# Mutating a nanobody against a bacterial isomerase

A lysine projects from a helix of 5-carboxymethyl-2-hydroxymuconate isomerase from Parashewanella, with a glutamate one turn away and hydrophobic side chains alongside. This patch was the target of a 115-residue nanobody. Every structure and binding effect described here was computed, and none was measured.

Target sequence: MPHCIIEHSDDFNSSILVEAVFKGALTSRLFESQDIKVRAQPFSHYQVGFKRSAFIHVTLRMMSGRGYEQKVNLVQSVVEQLKGLNYDEVSITTEIQEIDERTYCKQLV

Starting nanobody: QVQLQESGGGLVQAGGSLRLSCAASGSVSISNFVTWYRQAPGKQREWVATMVPDGRTSYASSVEGRFTLSRDNAKNTVYLQMNSLKPEDTAVYYCNLLTEEGDYWGQGTQVTVSS

The two are predicted to dock like this:
Amino acid sequence: MPHCIIEHSDDFNSSILVEAVFKGALTSRLFESQDIKVRAQPFSHYQVGFKRSAFIHVTLRMMSGRGYEQKVNLVQSVVEQLKGLNYDEVSITTEIQEIDERTYCKQLV
Amino acid sequence: QVQLQESGGGLVQAGGSLRLSCAASGSVSISNFVTWYRQAPGKQREWVATMVPDGRTSYASSVEGRFTLSRDNAKNTVYLQMNSLKPEDTAVYYCNLLTEEGDYWGQGTQVTVSS
């Protein structure tokens, strides 16, 4: 189930990004809410172009087996939520990295 | 059938206050993701504020310190208290409820702030 990892320049409030990405993953309708896990890591040391522009990058780690259109819709859902925050001059990128189910384990304790 | 009803909009002088309500009916609870958006004529819809299921709140920088979310679980209603209103707050305000079962929208309520 999806682990959503946000890497971003430290210009942003991480908790606001976490909320947006959670909403994006949920509105894709691919996952149950309790299975969506979102976390953020701010970076104070980075370079984007010559102006050192702000960035937000989301990696969506999910099980293989979903169709391409479902995955594209997931990416679009997440990007739309981040765009809806109306930040200026920020690079927003999102990708999916599939998890091999044969080497994955989940335990609830 | 689930309905969201926004209310509390109207015309107000700059510096004034309004309280918007988002009431949910049917089988869904406002103890979910509740988000306010607004849209002024000719502009893109913008995020205003979010209340997450556990009650934590977050706000757009343009409204932080002036707008406050709260909820009344008994009335299944979320409120947006808008203080120190400015003409740039003029917009149609929309409530969104995101649950396991669906993504629900109200029809919007107009807020007009005159100078």
């Amino acid at each position: 189930m999806p682990h959503c990892i946000i890497e971003h320049s430290d210009d942003f409030n991480s908790s606001i990004l976490v909320e947006a990405v959670f909403k994006g993953a949920l509105t894709s309708r691919l996952f149950e809410s309790q299975d969506i896990k979102v976390r953020a890591q701010p970076f104070s040391h980075y370079q984007v172009g010559f102006k050192r522009s702000a960035f937000i990058h989301v990696t969506l780690r999910m099980m293989s087996g979903r169709g391409y259109e479902q995955k594209v819709n997931l990416v679009q859902s997440v990007v739309e939520q981040l765009k809806g925050l109306n930040y200026d001059e920020v690079s927003i990128t999102t990708e999916i990295q599939e998890i091999d189910e044969r080497t994955y384990c989940k335990q609830l304790v | 059938q689930v309905q969201l009803q926004e209310s509390g909009g109207g015309l107000v002088q700059a510096g004034g206050s309004l309280r918007l309500s988002c009431a949910a009916s049917g089988s869904v609870s406002i103890s979910n993701f509740v988000t306010w958006y607004r849209q002024a004529p000719g502009k893109q819809r913008e995020w205003v504020a979010t209340m997450v299921p556990d009650g934590r709140t977050s706000y757009a920088s343009s409204v932080e310190g002036r707008f406050t979310l709260s909820r009344d679980n008994a009335k299944n209603t979320v409120y947006l208290q808008m203080n120190s209103l400015k003409p740039e707050d003029t917009a149609v305000y929309y409530c969104n409820l995101l649950t396991e079962e669906g993504d629900y929208w109200g029809q919007g309520t107009q807020v007009t702030v005159s100078s």

Residues are numbered sequentially along each chain, not by an antibody scheme. In the starting model, the target's lysine, K23, hydrogen-bonded to nanobody T35, Y37 and N96, while framework W47 lay against target I16 and L85. Each mutant was made from the current lead, initially this design, and compared with it. Mutated positions always belong to the nanobody.

1. Consider T to S at position 35 and N to D at position 96. Both original residues hydrogen-bonded to target K23. The pair was predicted to hurt binding, and the starting design remained the lead. No reliable pose emerged. Aspartate might seem a natural partner for lysine, but burying a charge costs hydration, which may have outweighed the attraction.

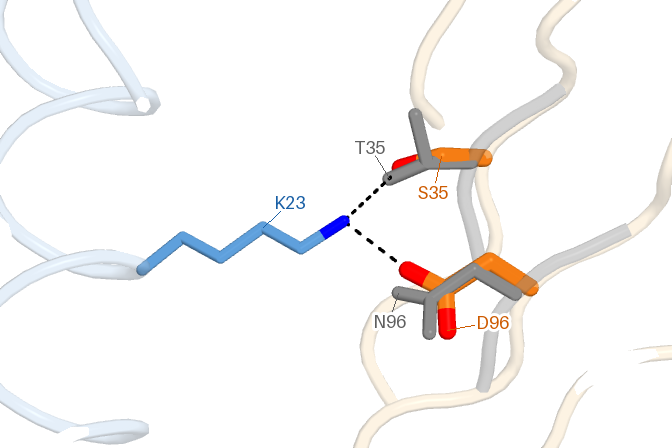
T to S at position 35 and N to D at position 96 near target K23, with old side chains gray, new ones orange and target residues blue. Throughout, dashed lines are the polar contacts of just the one model drawn; a bond that most other predictions lack is treated as absent in the text.

2. This mutant combined Y to K at position 59 with E to D at position 100. Y59 grazed target I16, while E100, in CDR3, packed against and hydrogen-bonded to target S33, close to the like-charged E32. In models of the complex it bound more favorably, and it became the current lead. K59 remained marginal. D100 kept the old contacts and added hydrogen bonds to the target's S33 backbone and, through its own backbone, to target R29. The shorter side chain probably let the loop sit closer, although K59 may have contributed.

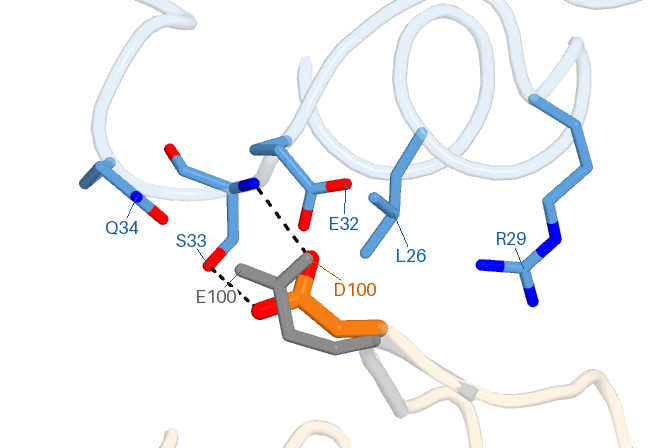
E to D at position 100, with target R29, E32 and S33.

3. The mutations were F to E at position 33 and D to N at position 100. F33, in CDR1, packed against target F22 and K23, and D100 held target R29 and S33. The mutant was classed as sharply reducing predicted affinity and was dropped. It could not be placed confidently. Glutamate would put charge against an aromatic ring, and asparagine would replace a hydrogen-bond acceptor with a donor; either could have been responsible.

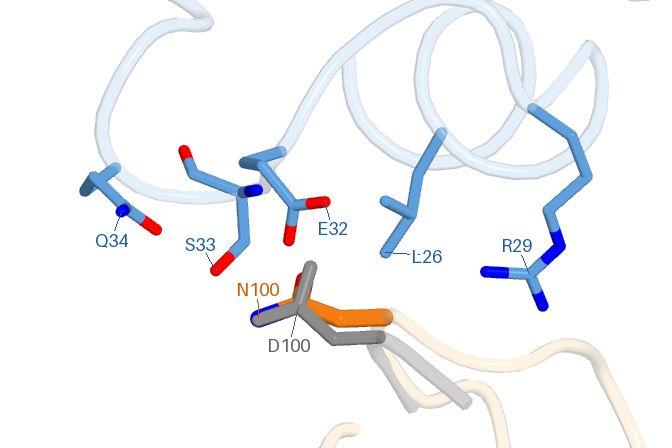
D to N at position 100, laid onto the lead's pose near target R29, E32 and S33.

4. S to T at position 58 came with L to K at position 98. S58 hydrogen-bonded to target E19, and L98 rested on target K23 and L26. Together they made predicted binding much weaker, so the lead stood. With no dependable pose, one can only infer that a lysine would be unwelcome between a leucine and another lysine.

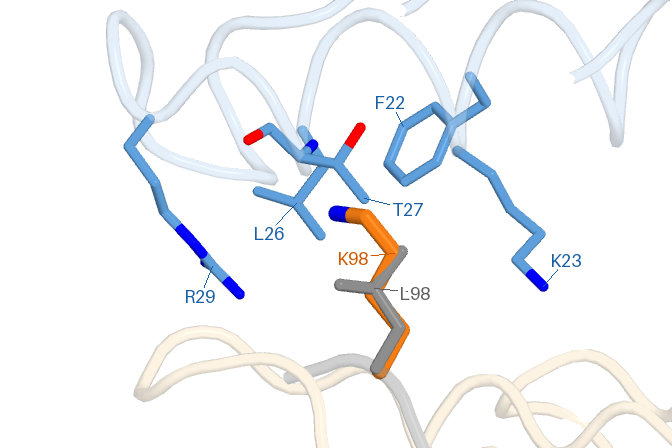
L to K at position 98, laid onto the lead's pose near target K23 and L26.

5. Take L to M at position 98 and E to D at position 101. L98 covered target K23 and L26, whereas E101 only brushed target R29. These mutations were predicted to hurt binding badly and were discarded. The model settled on no clear pose. Both changes were conservative, and the contacts do not explain so large a loss.

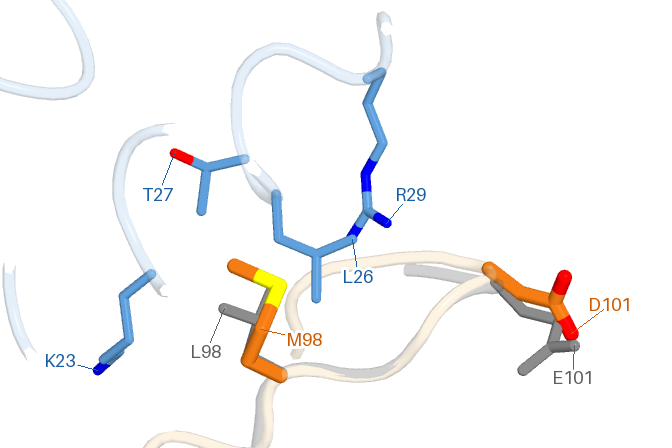
L to M at position 98 and E to D at position 101, laid onto the lead's pose near target K23, L26 and R29.

6. Three mutations came together: F to Y at position 33, L to W at position 98 and D to W at position 103. F33 and L98 flanked target K23, and D103 lay at the fringe of target T27 and R29. The modelled mutant bound far less favorably than the current lead, which was retained. Its placement was uncertain. All three side chains grew, so crowding was a plausible cause.

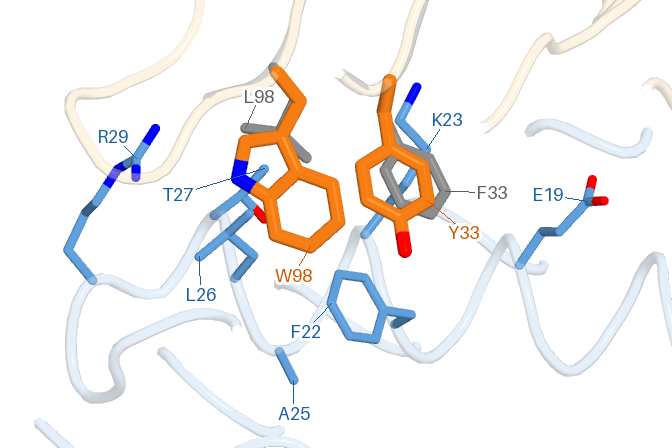
L to W at position 98 and F to Y at position 33, laid onto the lead's pose near target F22, K23 and L26.

7. This mutant carried F to M at position 33, D to E at position 100 and D to Q at position 103. The old residues respectively packed on target F22 and K23, bonded to target R29 and S33, and skimmed target T27 and R29. The prediction classed it as affinity-reducing, and it was set aside. M33 kept the packing and reached target E19, E100 kept its hydrogen bonds, and Q103 stayed peripheral. However, nanobody G102 lost a backbone hydrogen bond to target R29, suggesting that CDR3 fitted less well.

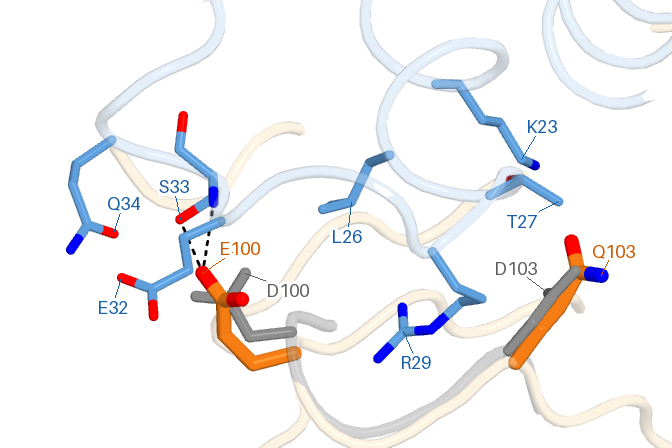
D to E at position 100 and D to Q at position 103, with target T27, R29 and S33.

8. F to R at position 33 was paired with E to T at position 101. F33 lay on target F22 and K23, and E101 barely reached target R29. The pair made computed binding much weaker and was not kept. No trustworthy pose was found. Arginine would bring positive charge beside target K23, a likely source of repulsion.

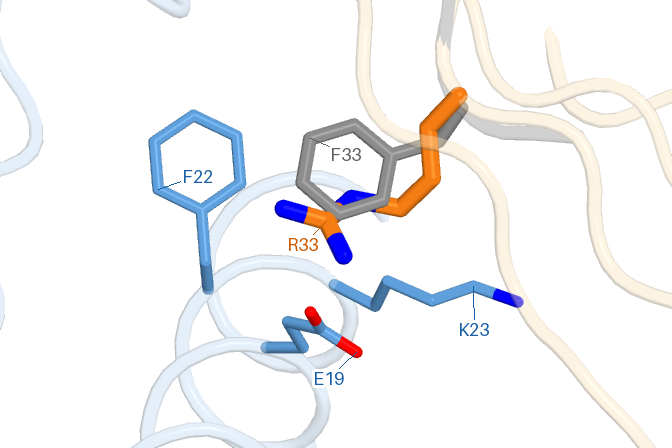
F to R at position 33, laid onto the lead's pose near target F22 and K23.

9. Consider S to A at position 58 and D to L at position 100. Their side chains had hydrogen-bonded to target E19 and S33, respectively. The mutations were predicted to damage binding severely, leaving the lead unchanged. The complex had no well-defined pose. Neither new side chain can hydrogen-bond, so two polar anchors were presumably lost at once.

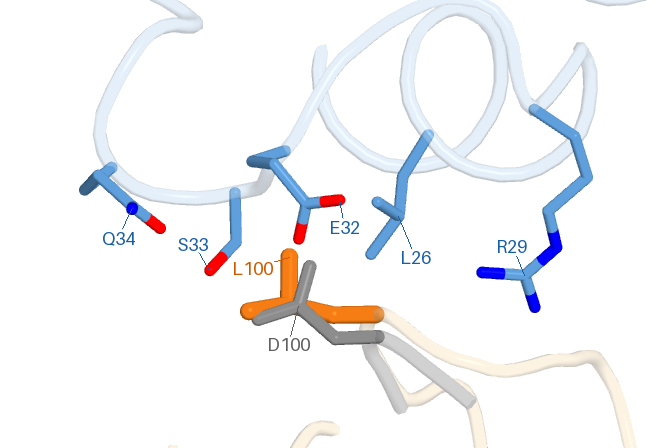
D to L at position 100, laid onto the lead's pose near target R29, E32 and S33.

10. The mutations were V to Y at position 52, T to M at position 99 and D to T at position 100. V52 packed against target E19, the backbones of T99 and D100 bonded to target R29, and D100 also held target S33. In the models this mutant bound far less favorably, and it was abandoned. It lacked a confident pose. Losing the carboxylate at position 100 was one possible cause, but the three effects could not be separated.

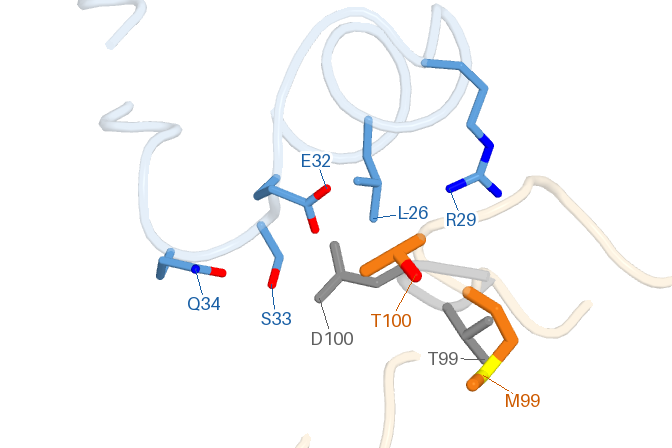
D to T at position 100 and T to M at position 99, laid onto the lead's pose near target R29 and S33.

11. F to I at position 33 accompanied S to R at position 58. F33 contacted target F22 and K23, and S58 bonded to target E19. The mutant was classed as strongly affinity-reducing in the calculation, and the lead stayed. No pose was convincing. Arginine could in principle pair with the glutamate but may have been too long, and isoleucine's branching near the backbone may have fitted poorly.

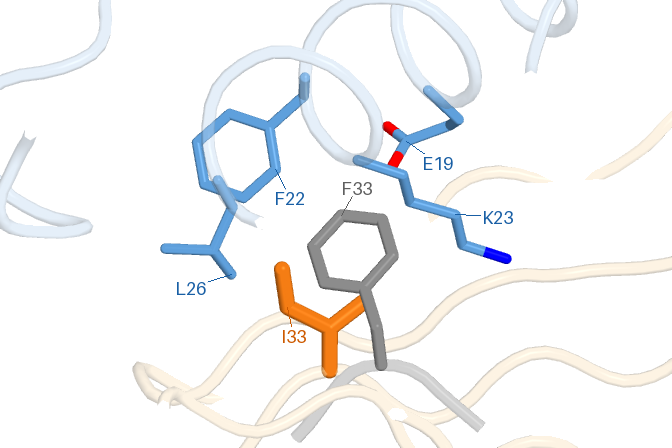
F to I at position 33, with target E19, F22 and K23.

12. This mutant had T to S at position 50, K to R at position 59 and D to K at position 100. T50 and K59 only grazed target E19 and I16, respectively, while D100 bonded to target R29 and S33. The changes made predicted binding far weaker and were rejected. The pose was unresolved. Lysine might have attracted target E32, but it cannot accept hydrogen bonds as aspartate does, and target R29 was also close.

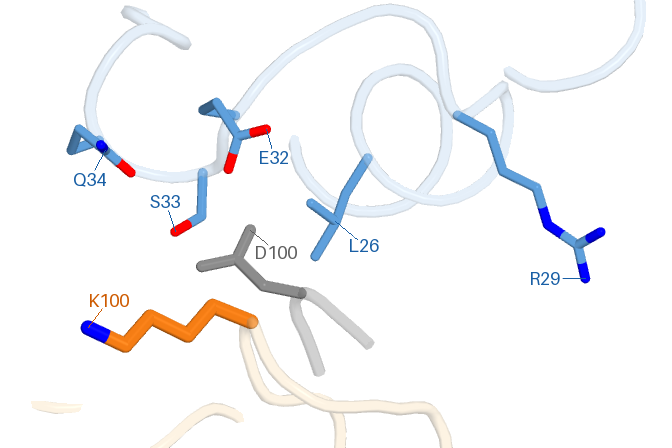
D to K at position 100, with target R29, E32 and S33.

13. Take F to L at position 33 and E to Q at position 101. F33 packed on target F22 and K23, and E101 lightly touched target R29. The pair was predicted to hurt binding and was not carried forward. L33 reached only K23, and Q101 remained marginal. Nanobody D100 gained packing against target E32, but G102 lost its backbone bond to target R29. That loss or the missing F22 contact could explain the decline.

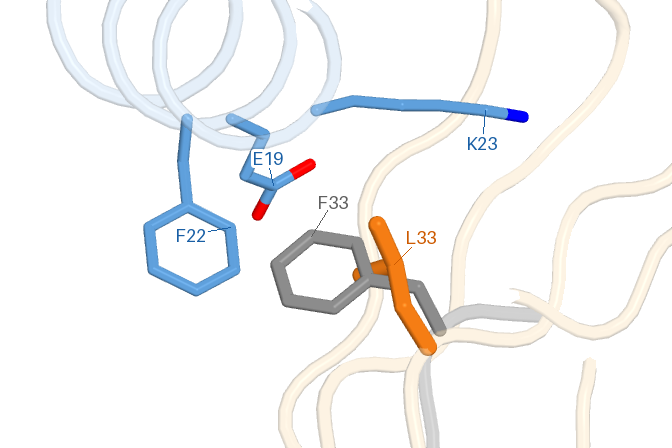
F to L at position 33, with target E19, F22 and K23.

14. F to E at position 33 was combined with L to E at position 98. The two original residues lay against target K23, with F33 also on target F22 and L98 on target L26. The modelled mutant bound much less favorably than the current lead and was dropped. It gave no credible pose. Acids flanking a lysine apparently could not replace the hydrophobic packing.

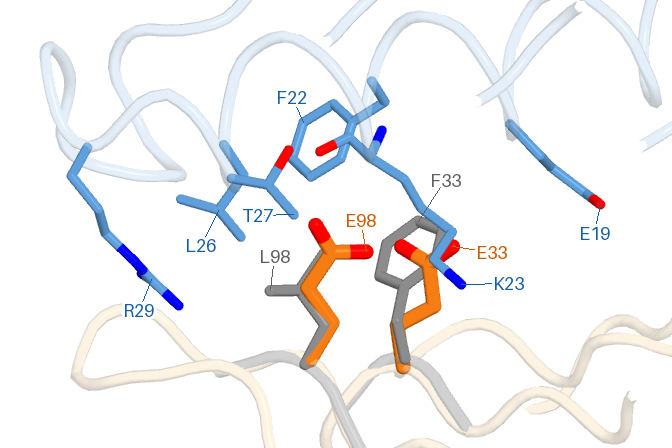
L to E at position 98 and F to E at position 33, laid onto the lead's pose near target F22, K23 and L26.

15. The mutations were F to L at position 33 and V to Y at position 52. F33 rested on target F22 and K23, and V52 on target E19. The prediction classed this mutant as strongly affinity-enhancing, and it became the current lead. L33 packed on both F22 and K23, and Y52 added a hydrogen bond to E19 while packing against it. Nanobody T50 now packed on E19 and bonded to both E19 and K23, although Y37 lost its bond to K23. Each mutation had appeared before in a poorer mutant, so context mattered. Perhaps the smaller leucine made room for the tyrosine.

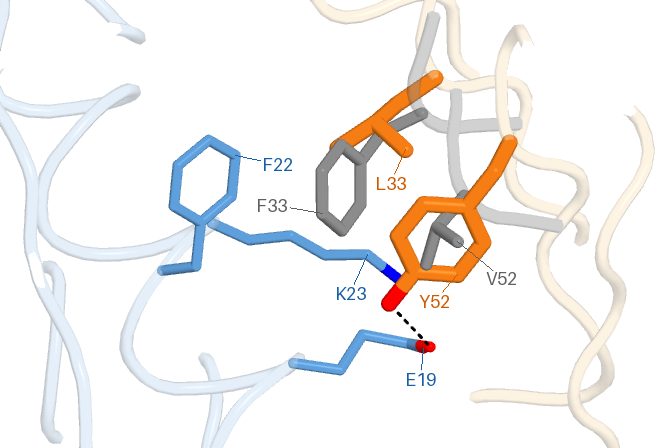
F to L at position 33 and V to Y at position 52, with target E19, F22 and K23.

16. L to V at position 98 came with T to E at position 99. L98 packed on target K23 and L26, and the T99 backbone bonded to target R29. The pair made predicted binding much weaker, and the lead was kept. E99 preserved the backbone bond, but V98 touched target L26 and T27 and no longer K23. Nanobody Y37 and N96 regained bonds to K23, while L33 lost target F22 and T50 lost target E19. The shorter valine may have let the whole interface shift.

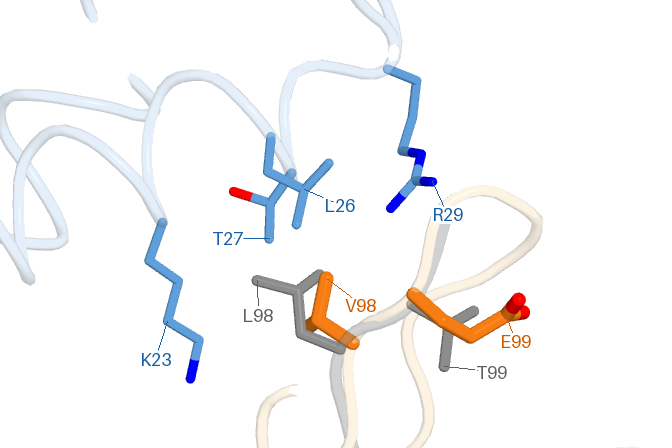
L to V at position 98 and T to E at position 99, with target K23, L26, T27 and R29.

17. Consider S to D at position 31, T to G at position 99 and D to E at position 103. Nanobody S31 had no steady target contact, T99 bonded to target R29 through its backbone, and D103 brushed target T27 and R29. The set was predicted to help binding and became the current lead. D31 still made no steady contact, G99 kept the backbone bond, and E103 grazed only T27. These contacts do not explain the gain, though glycine may have eased the turn of the loop.

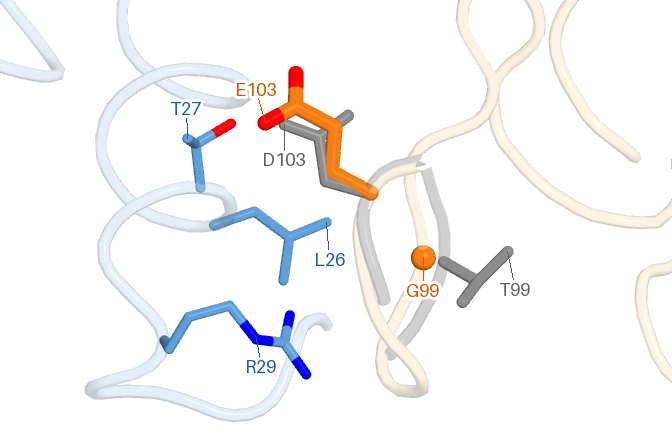
T to G at position 99 and D to E at position 103, with target L26, T27 and R29.

18. This mutant combined Y to T at position 52 with D to E at position 100. Y52 packed on and bonded to target E19, while D100 engaged target R29, E32 and S33. In the models it bound far less favorably, and it was discarded. T52 hardly reached E19, and E100 held S33 but lost the R29 bond and the E32 packing. Nanobody T50 lost its hold on target E19 and K23, while Y37 and N96 bonded to K23 again. Both mutations probably undid earlier gains.

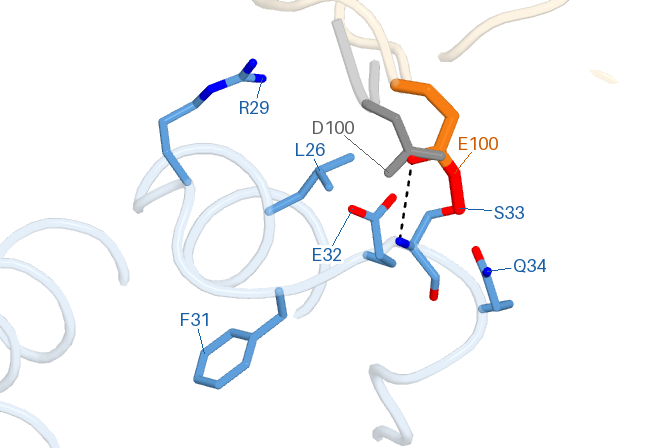
D to E at position 100, with target R29, E32 and S33.

The best design overall was mutant 17, with a confidently modelled interface and much better predicted binding than the start. It differed from the start at D31, L33, Y52, K59, G99, D100 and E103.

Final nanobody: QVQLQESGGGLVQAGGSLRLSCAASGSVSIDNLVTWYRQAPGKQREWVATMYPDGRTSKASSVEGRFTLSRDNAKNTVYLQMNSLKPEDTAVYYCNLLGDEGEYWGQGTQVTVSS

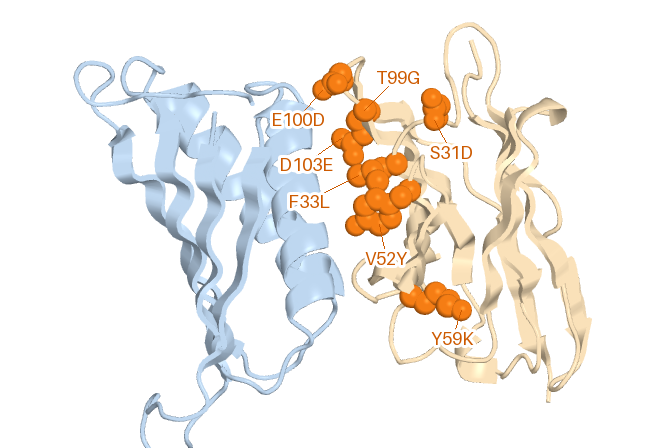
The final complex, with the target pale blue, the nanobody pale orange and side chains that differ from the start as orange spheres.

The predictions favor a binder that surrounds target K23 with moderately sized hydrophobic residues and neutral hydrogen-bonding groups. Leucines at nanobody positions 33 and 98 covered that lysine and target F22 and L26, while T35 and T50 bonded to it. Target E19 was best served by three hydroxyls, from T50, Y52 and S58. In CDR3, the models favored a short aspartate at position 100 for target S33, despite the nearby E32, with the backbones of G99 and D100 holding target R29. The unmutated framework completed the interface: W47 on target I16, G84 and L85, E46 on target N86, and Y37 bonded to target Q81.

The predictions argue against charge or extra bulk at positions 33 and 98, and against replacing S58, L98 or D100, even conservatively. Because every mutant carried several mutations, these preferences describe combinations more securely than they describe any single residue.